Tuning a minibinder against a bacterial nucleotidyltransferase domain protein

The binder covered a patch of helices and loops on a bacterial nucleotidyltransferase domain-containing protein, where aromatic and aliphatic side chains lay among charged ones. All structures and binding outcomes here were computed, not measured.

The target sequence: MGWPQLNHARMPVVLKEIPPLPPGWLKVSEHRERWECLRREAQEEARRLARILVDEYGALRVWLIGSTAGVWIFHEYSDVDIVVEGLDDRTFTRAWTRVPDLSRFRIDLRPRDELSDERWARLIPRPVLLAERP

The starting binder, 82 residues long: MKIDNFKPNKSYSPEELIEIGEEAIEKLENKGLPEIEEALKEAKNFLEEIKEKVKDGTLTEEEQALLIVKIHQLKIWIKRLQ

The binder lay mainly on its third helix, helped by its second helix and an early loop. Each candidate carried several binder mutations, made on the running best and judged against it.

The first candidate combined Q64→F and Q73→M. Q64 had no steady target contact, while Q73 grazed target L21 and Y77. After these mutations, the binder was predicted to hold on more loosely than the starting design. It could not be placed reliably, leaving the cause unclear.

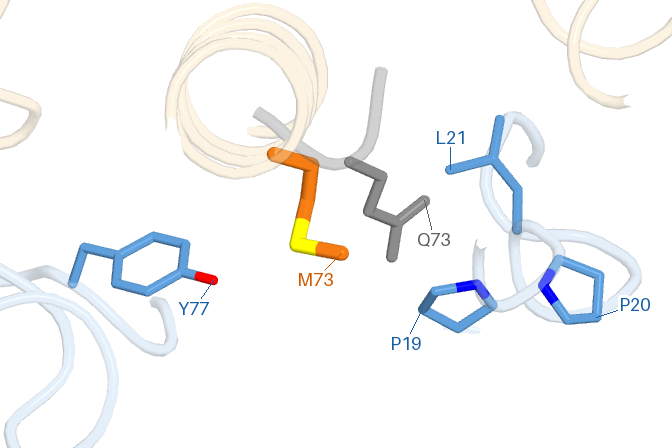
Q73→M near target L21 and Y77, with the old side chain gray, the new one orange and target residues blue. Only one of the repeated predictions is pictured each time, with dashes for its possible hydrogen bonds; only those that persist from model to model count as bonds in the text.

Next came Q73→A and W77→Y. Besides Q73's light contacts, W77 had rested against target I18, P19 and L21 and hydrogen-bonded to the P19 backbone. The pair weakened predicted binding. No trustworthy arrangement emerged, though smaller side chains may have covered this nonpolar patch less well.

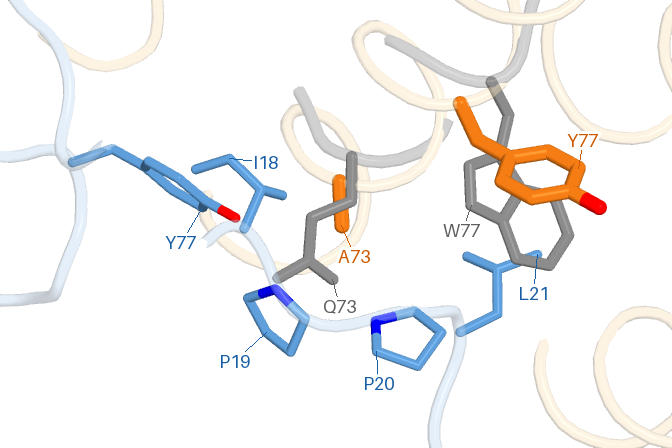
W77→Y and Q73→A near target I18, P19, L21 and Y77.

E42→Q and K70→A changed a glutamate that brushed target L21 and W25 and a lysine that lay against W25. Compared with the running best, they were predicted to enhance affinity greatly, and both were carried forward. Q42 hydrogen-bonded to target W25, and A70 still touched that ring, although binder F46 left it. Binder L66 gained target L26 and K27, and Q73 settled against target L21. Removing two charges beside a tryptophan plausibly allowed a closer fit, but neither mutation was tested alone.

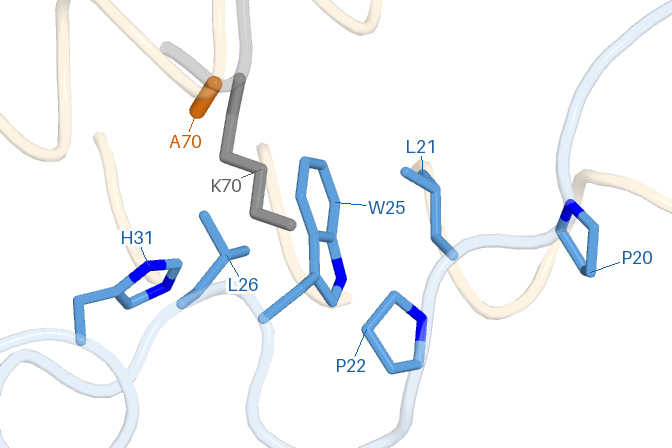
K70→A near target L21, W25, L26 and H31.

Another candidate carried A43→E, E61→V, L66→K and L81→I. A43 had touched target W25, and L66 had nestled among target L26, K27, V28, H31 and W35. E61 skimmed target W72 and I73, and L81 skimmed target V14. In this variant, the modelled hold was far weaker, with no dependable placement. Burying charges at 43 and 66 was a likely cost.

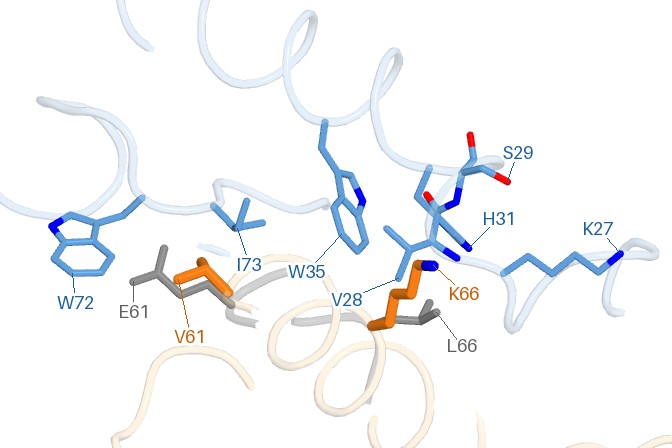
L66→K and E61→V, overlaid on the earlier pose, near target V28, H31, W35 and I73.

Among K7→D, L33→I, I36→L and E52→K, only I36 had reached the target, lightly, at V14. Set against the running best, this candidate was predicted to bind better, and all four mutations were kept. L36 brushed target I18, and the other three still made no steady contact. Binder N9 gained target S78 and backbone hydrogen bonds to Y77 and D79, while A43 and A70 eased off target W25. The benefit seemed indirect, perhaps from a better-seated loop.

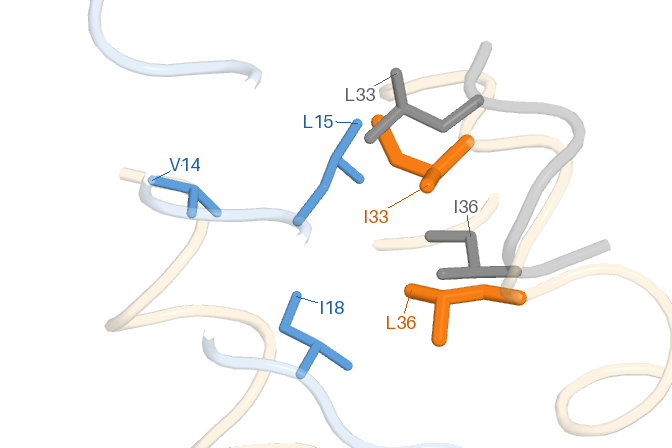
L33→I and I36→L near target V14, L15 and I18.

A39→V, A65→E, L81→F and Q82→E followed. A39 had grazed target W25, A65 sat against target W35 and I73, L81 met target V14 and I18, and Q82 had no steady partner. After these mutations, the binder was expected to hold on far more loosely. Its position was uncertain, but a carboxylate at 65 probably suited its nonpolar neighbours poorly.

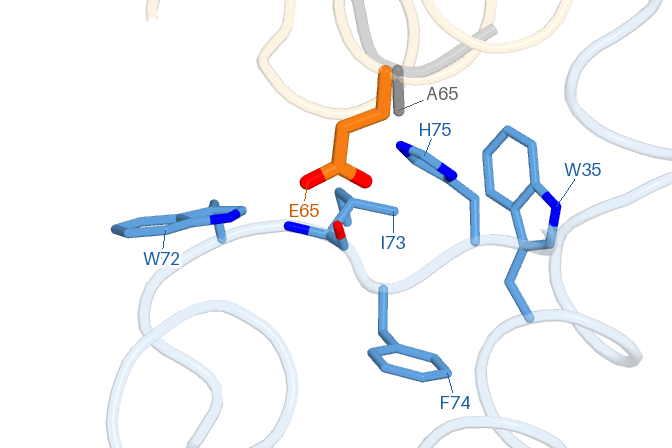
A65→E, overlaid on the earlier pose, near target W35, I73 and H75.

N9→R, Q42→Y, F46→L and A65→S altered residues that had touched, respectively, target Y77 through D79, W25, L26, and W35 with I73. Together they sharply weakened predicted binding. R9 formed a salt bridge with target D79 but lost the hydrogen bond to its backbone and approached the positive target R106. Y42 lost the bond to target W25, while L46 and S65 kept their partners. The lost bonds and charge repulsion may have outweighed the new bridge.

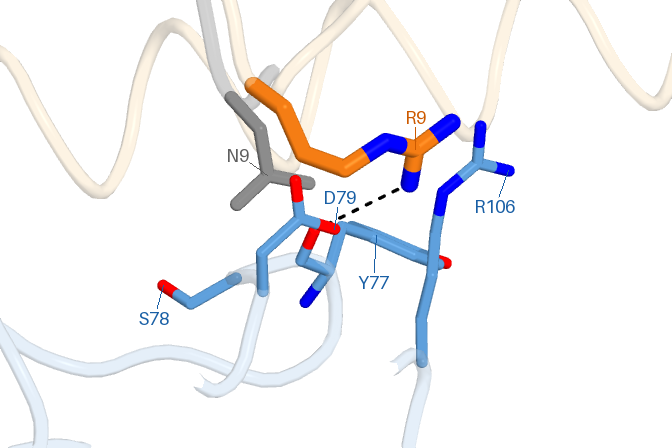
N9→R near target Y77, S78, D79 and R106.

The next set was P8→A, N9→F, I68→L and A70→G. P8 had leaned on target Y77 beside N9's hydrogen bonds, while I68 brushed target H75 and A70 brushed target W25 and L26. Compared with the running best, the set was predicted to reduce affinity greatly. The binder shifted, A8 and L68 made no steady contact, and F9 met target W72 instead. A phenylalanine side chain cannot replace asparagine's hydrogen bonds, which probably unseated the loop.

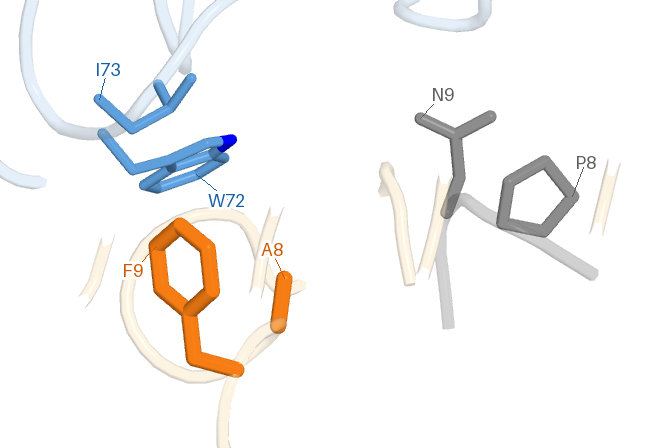
N9→F and P8→A near target W72 and I73, with the old binder overlaid on the new pose.

K27→F and E61→Q changed a binder lysine with no steady contact and a glutamate that skimmed target I73. In this variant, the computed hold was essentially unchanged, and the running best stayed. F27 found no partner and Q61 only grazed target V71, W72 and I73, suggesting that both positions were peripheral.

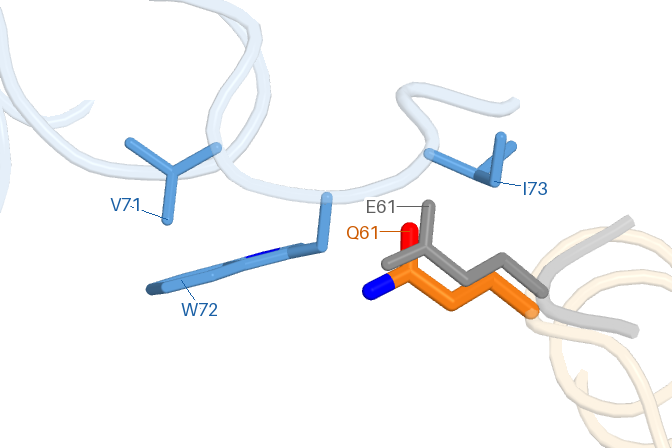
E61→Q near target V71, W72 and I73.

A39→L, E61→F, H72→L and R80→Y came next. A39 and E61 had made only glancing contacts, but H72 lay against target Y77 and R80 formed a salt bridge with target E17. This candidate was predicted to bind far worse than the running best and could not be docked convincingly. Removing the ring at 72 and the charge at 80 may both have contributed.

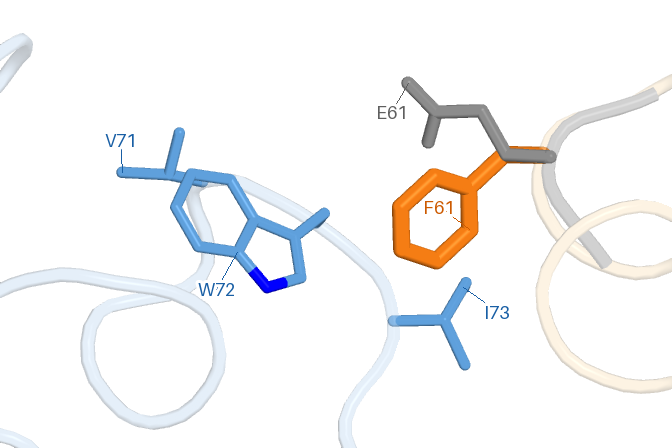
E61→F, overlaid on the earlier pose, near target V71, W72 and I73.

E62→D and W77→F trimmed two side chains. E62 had lain against target V28 and R32, forming a salt bridge with the arginine, and W77 covered target I18 and L21. After these mutations, the modelled binder held on more loosely. D62 kept the bridge but no longer lay along target R32, and F77 kept both partners. Reduced reach and surface possibly mattered, despite new contacts elsewhere with target L15 and W35.

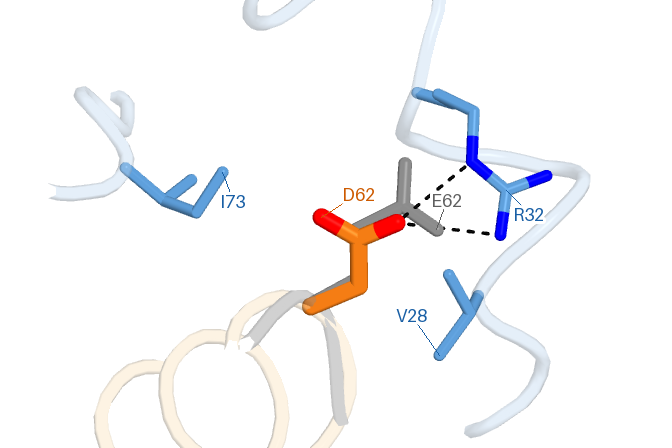
E62→D near target V28, R32 and I73.

F46→M, E63→V, A65→V and Q82→F were tried together. F46 had touched target L26, E63 target V28, and A65 target W35 and I73, while Q82 had no steady contact. The combination weakened predicted binding. The binder shifted, V65 additionally reached target H75, and V63 drew back from target V28. The branched valine at 65 may have nudged the helix aside.

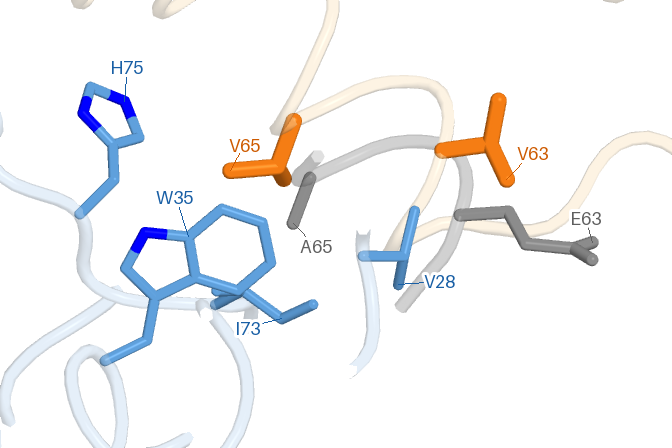
A65→V and E63→V near target V28, W35, I73 and H75.

E61→D, E62→M, E63→P and A65→L altered the stretch facing target V28, R32, W35 and I73. Compared with the running best, they were predicted to reduce affinity severely, and the placement was unreliable. Methionine could not keep the salt bridge to target R32, proline tends to disrupt helices, and leucine may have crowded position 65.

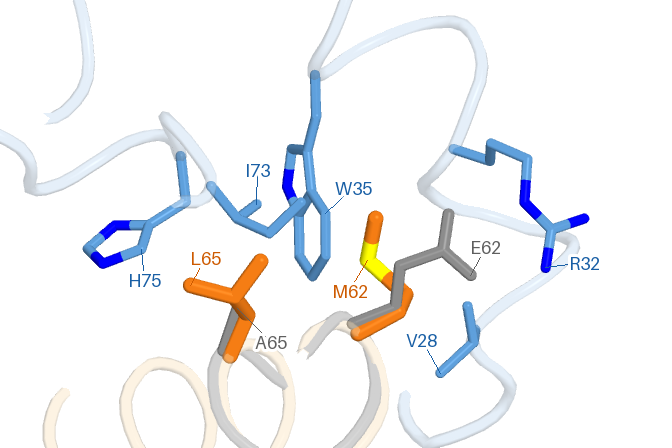
E62→M and A65→L, overlaid on the earlier pose, near target V28, R32, W35 and I73.

E35→Q and L66→R replaced a glutamate beside target L15 and the leucine enclosed by target L26, K27, V28, H31 and W35. In this variant, the predicted hold was much weaker, and no credible complex emerged. As with lysine earlier, a positive charge at 66 probably suited this largely nonpolar pocket poorly.

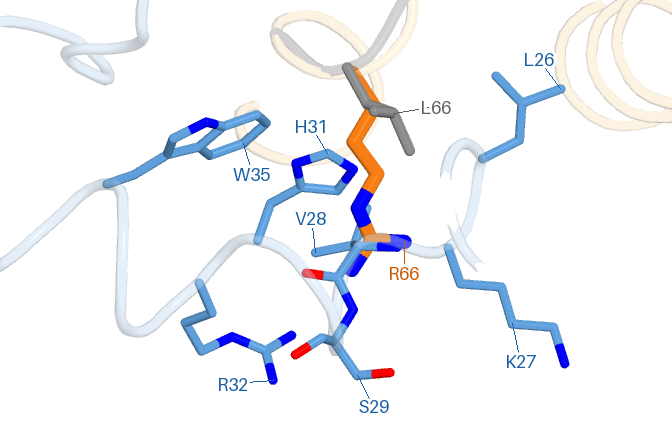
L66→R, overlaid on the earlier pose, near target L26, V28, H31 and W35.

Another candidate joined I33→L, A65→S, V69→W and H72→Y. I33 had no steady contact, A65 met target W35 and I73, V69 met target H75 and Y77, and H72 shared that tyrosine. Against the running best, predicted binding was far worse. W69 additionally reached target W25, H31 and W35 and hydrogen-bonded to E76, but the binder shifted and S65 lost target W35. The large ring may have made its contacts by displacing the helix.

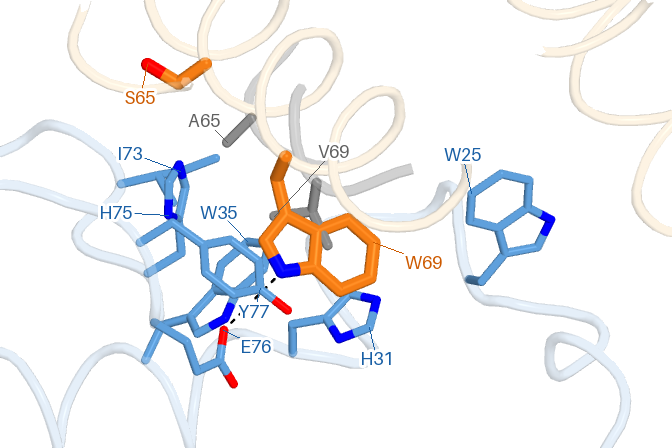
V69→W and A65→S near target W25, H31, W35, H75 and Y77.

N9→W and V69→A replaced the asparagine bonded to target Y77 and D79 and the valine against target H75 and Y77. After these mutations, the binder was predicted to hold on far more loosely, with no well-defined position. Both changes plausibly eroded the fit around target Y77.

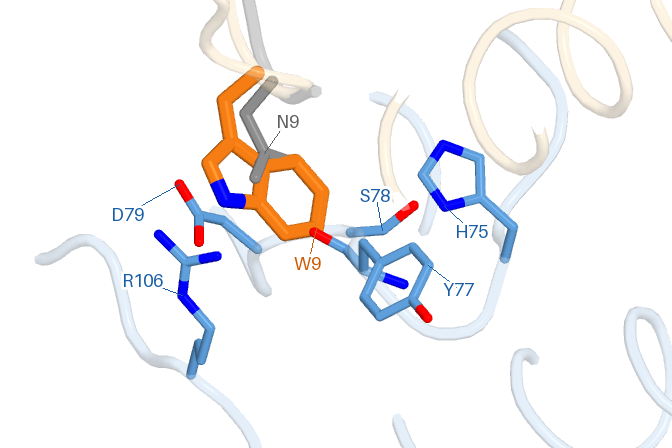
N9→W, overlaid on the earlier pose, near target Y77, S78 and D79.

E35→S, Q42→E, A70→K and Q73→P changed residues beside target L15, W25, W25 with L26, and L21, respectively. They greatly weakened predicted binding and left the placement in doubt. The starting charges at 42 and 70 had returned, but a proline within the third helix could also explain the loss.

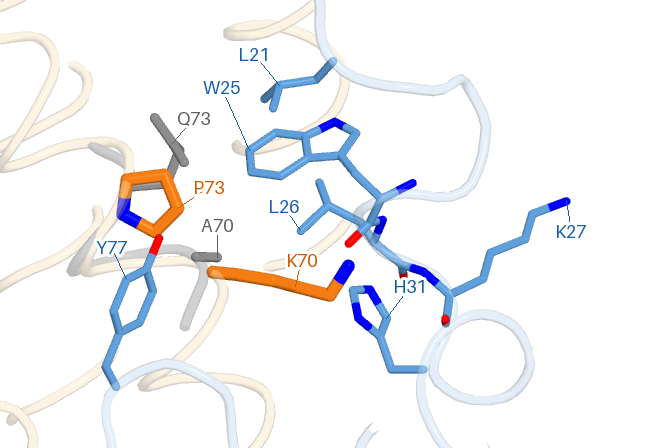
Q73→P and A70→K, overlaid on the earlier pose, near target L21, W25, L26 and Y77.

The best design overall carried E42→Q and K70→A together with K7→D, L33→I, I36→L and E52→K. It was predicted to bind far better than the starting design, with a confidently modelled interface.

Its sequence: MKIDNFDPNKSYSPEELIEIGEEAIEKLENKGIPELEEALKQAKNFLEEIKKKVKDGTLTEEEQALLIVAIHQLKIWIKRLQ

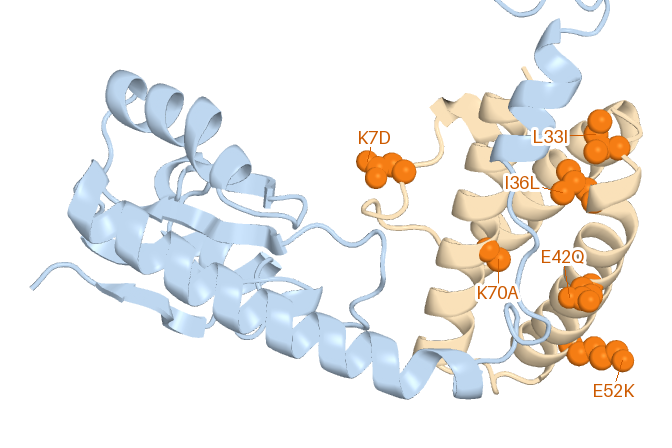
The final complex, with the target pale blue, the binder pale orange and the changed side chains as orange spheres.

Because mutations came in groups, the preferences at single positions remained inferences. Along the third helix, the predictions favored leucine at 66 in the pocket by target V28, H31 and W35, alanine at 65 against target W35 and I73, and valine at 69 with histidine at 72 against target Y77. They favored tryptophan at 77 over target I18 and L21, and neutral residues beside target W25: glutamine at 42 and alanine at 70.

Around that core, the favored polar contacts were asparagine at 9 with target Y77 and D79, glutamate at 62 with target R32, and arginine at 80 with target E17. The predictions argued against charges at 65 and 66, bulky replacements at 9, 65 and 69, and proline within the third helix.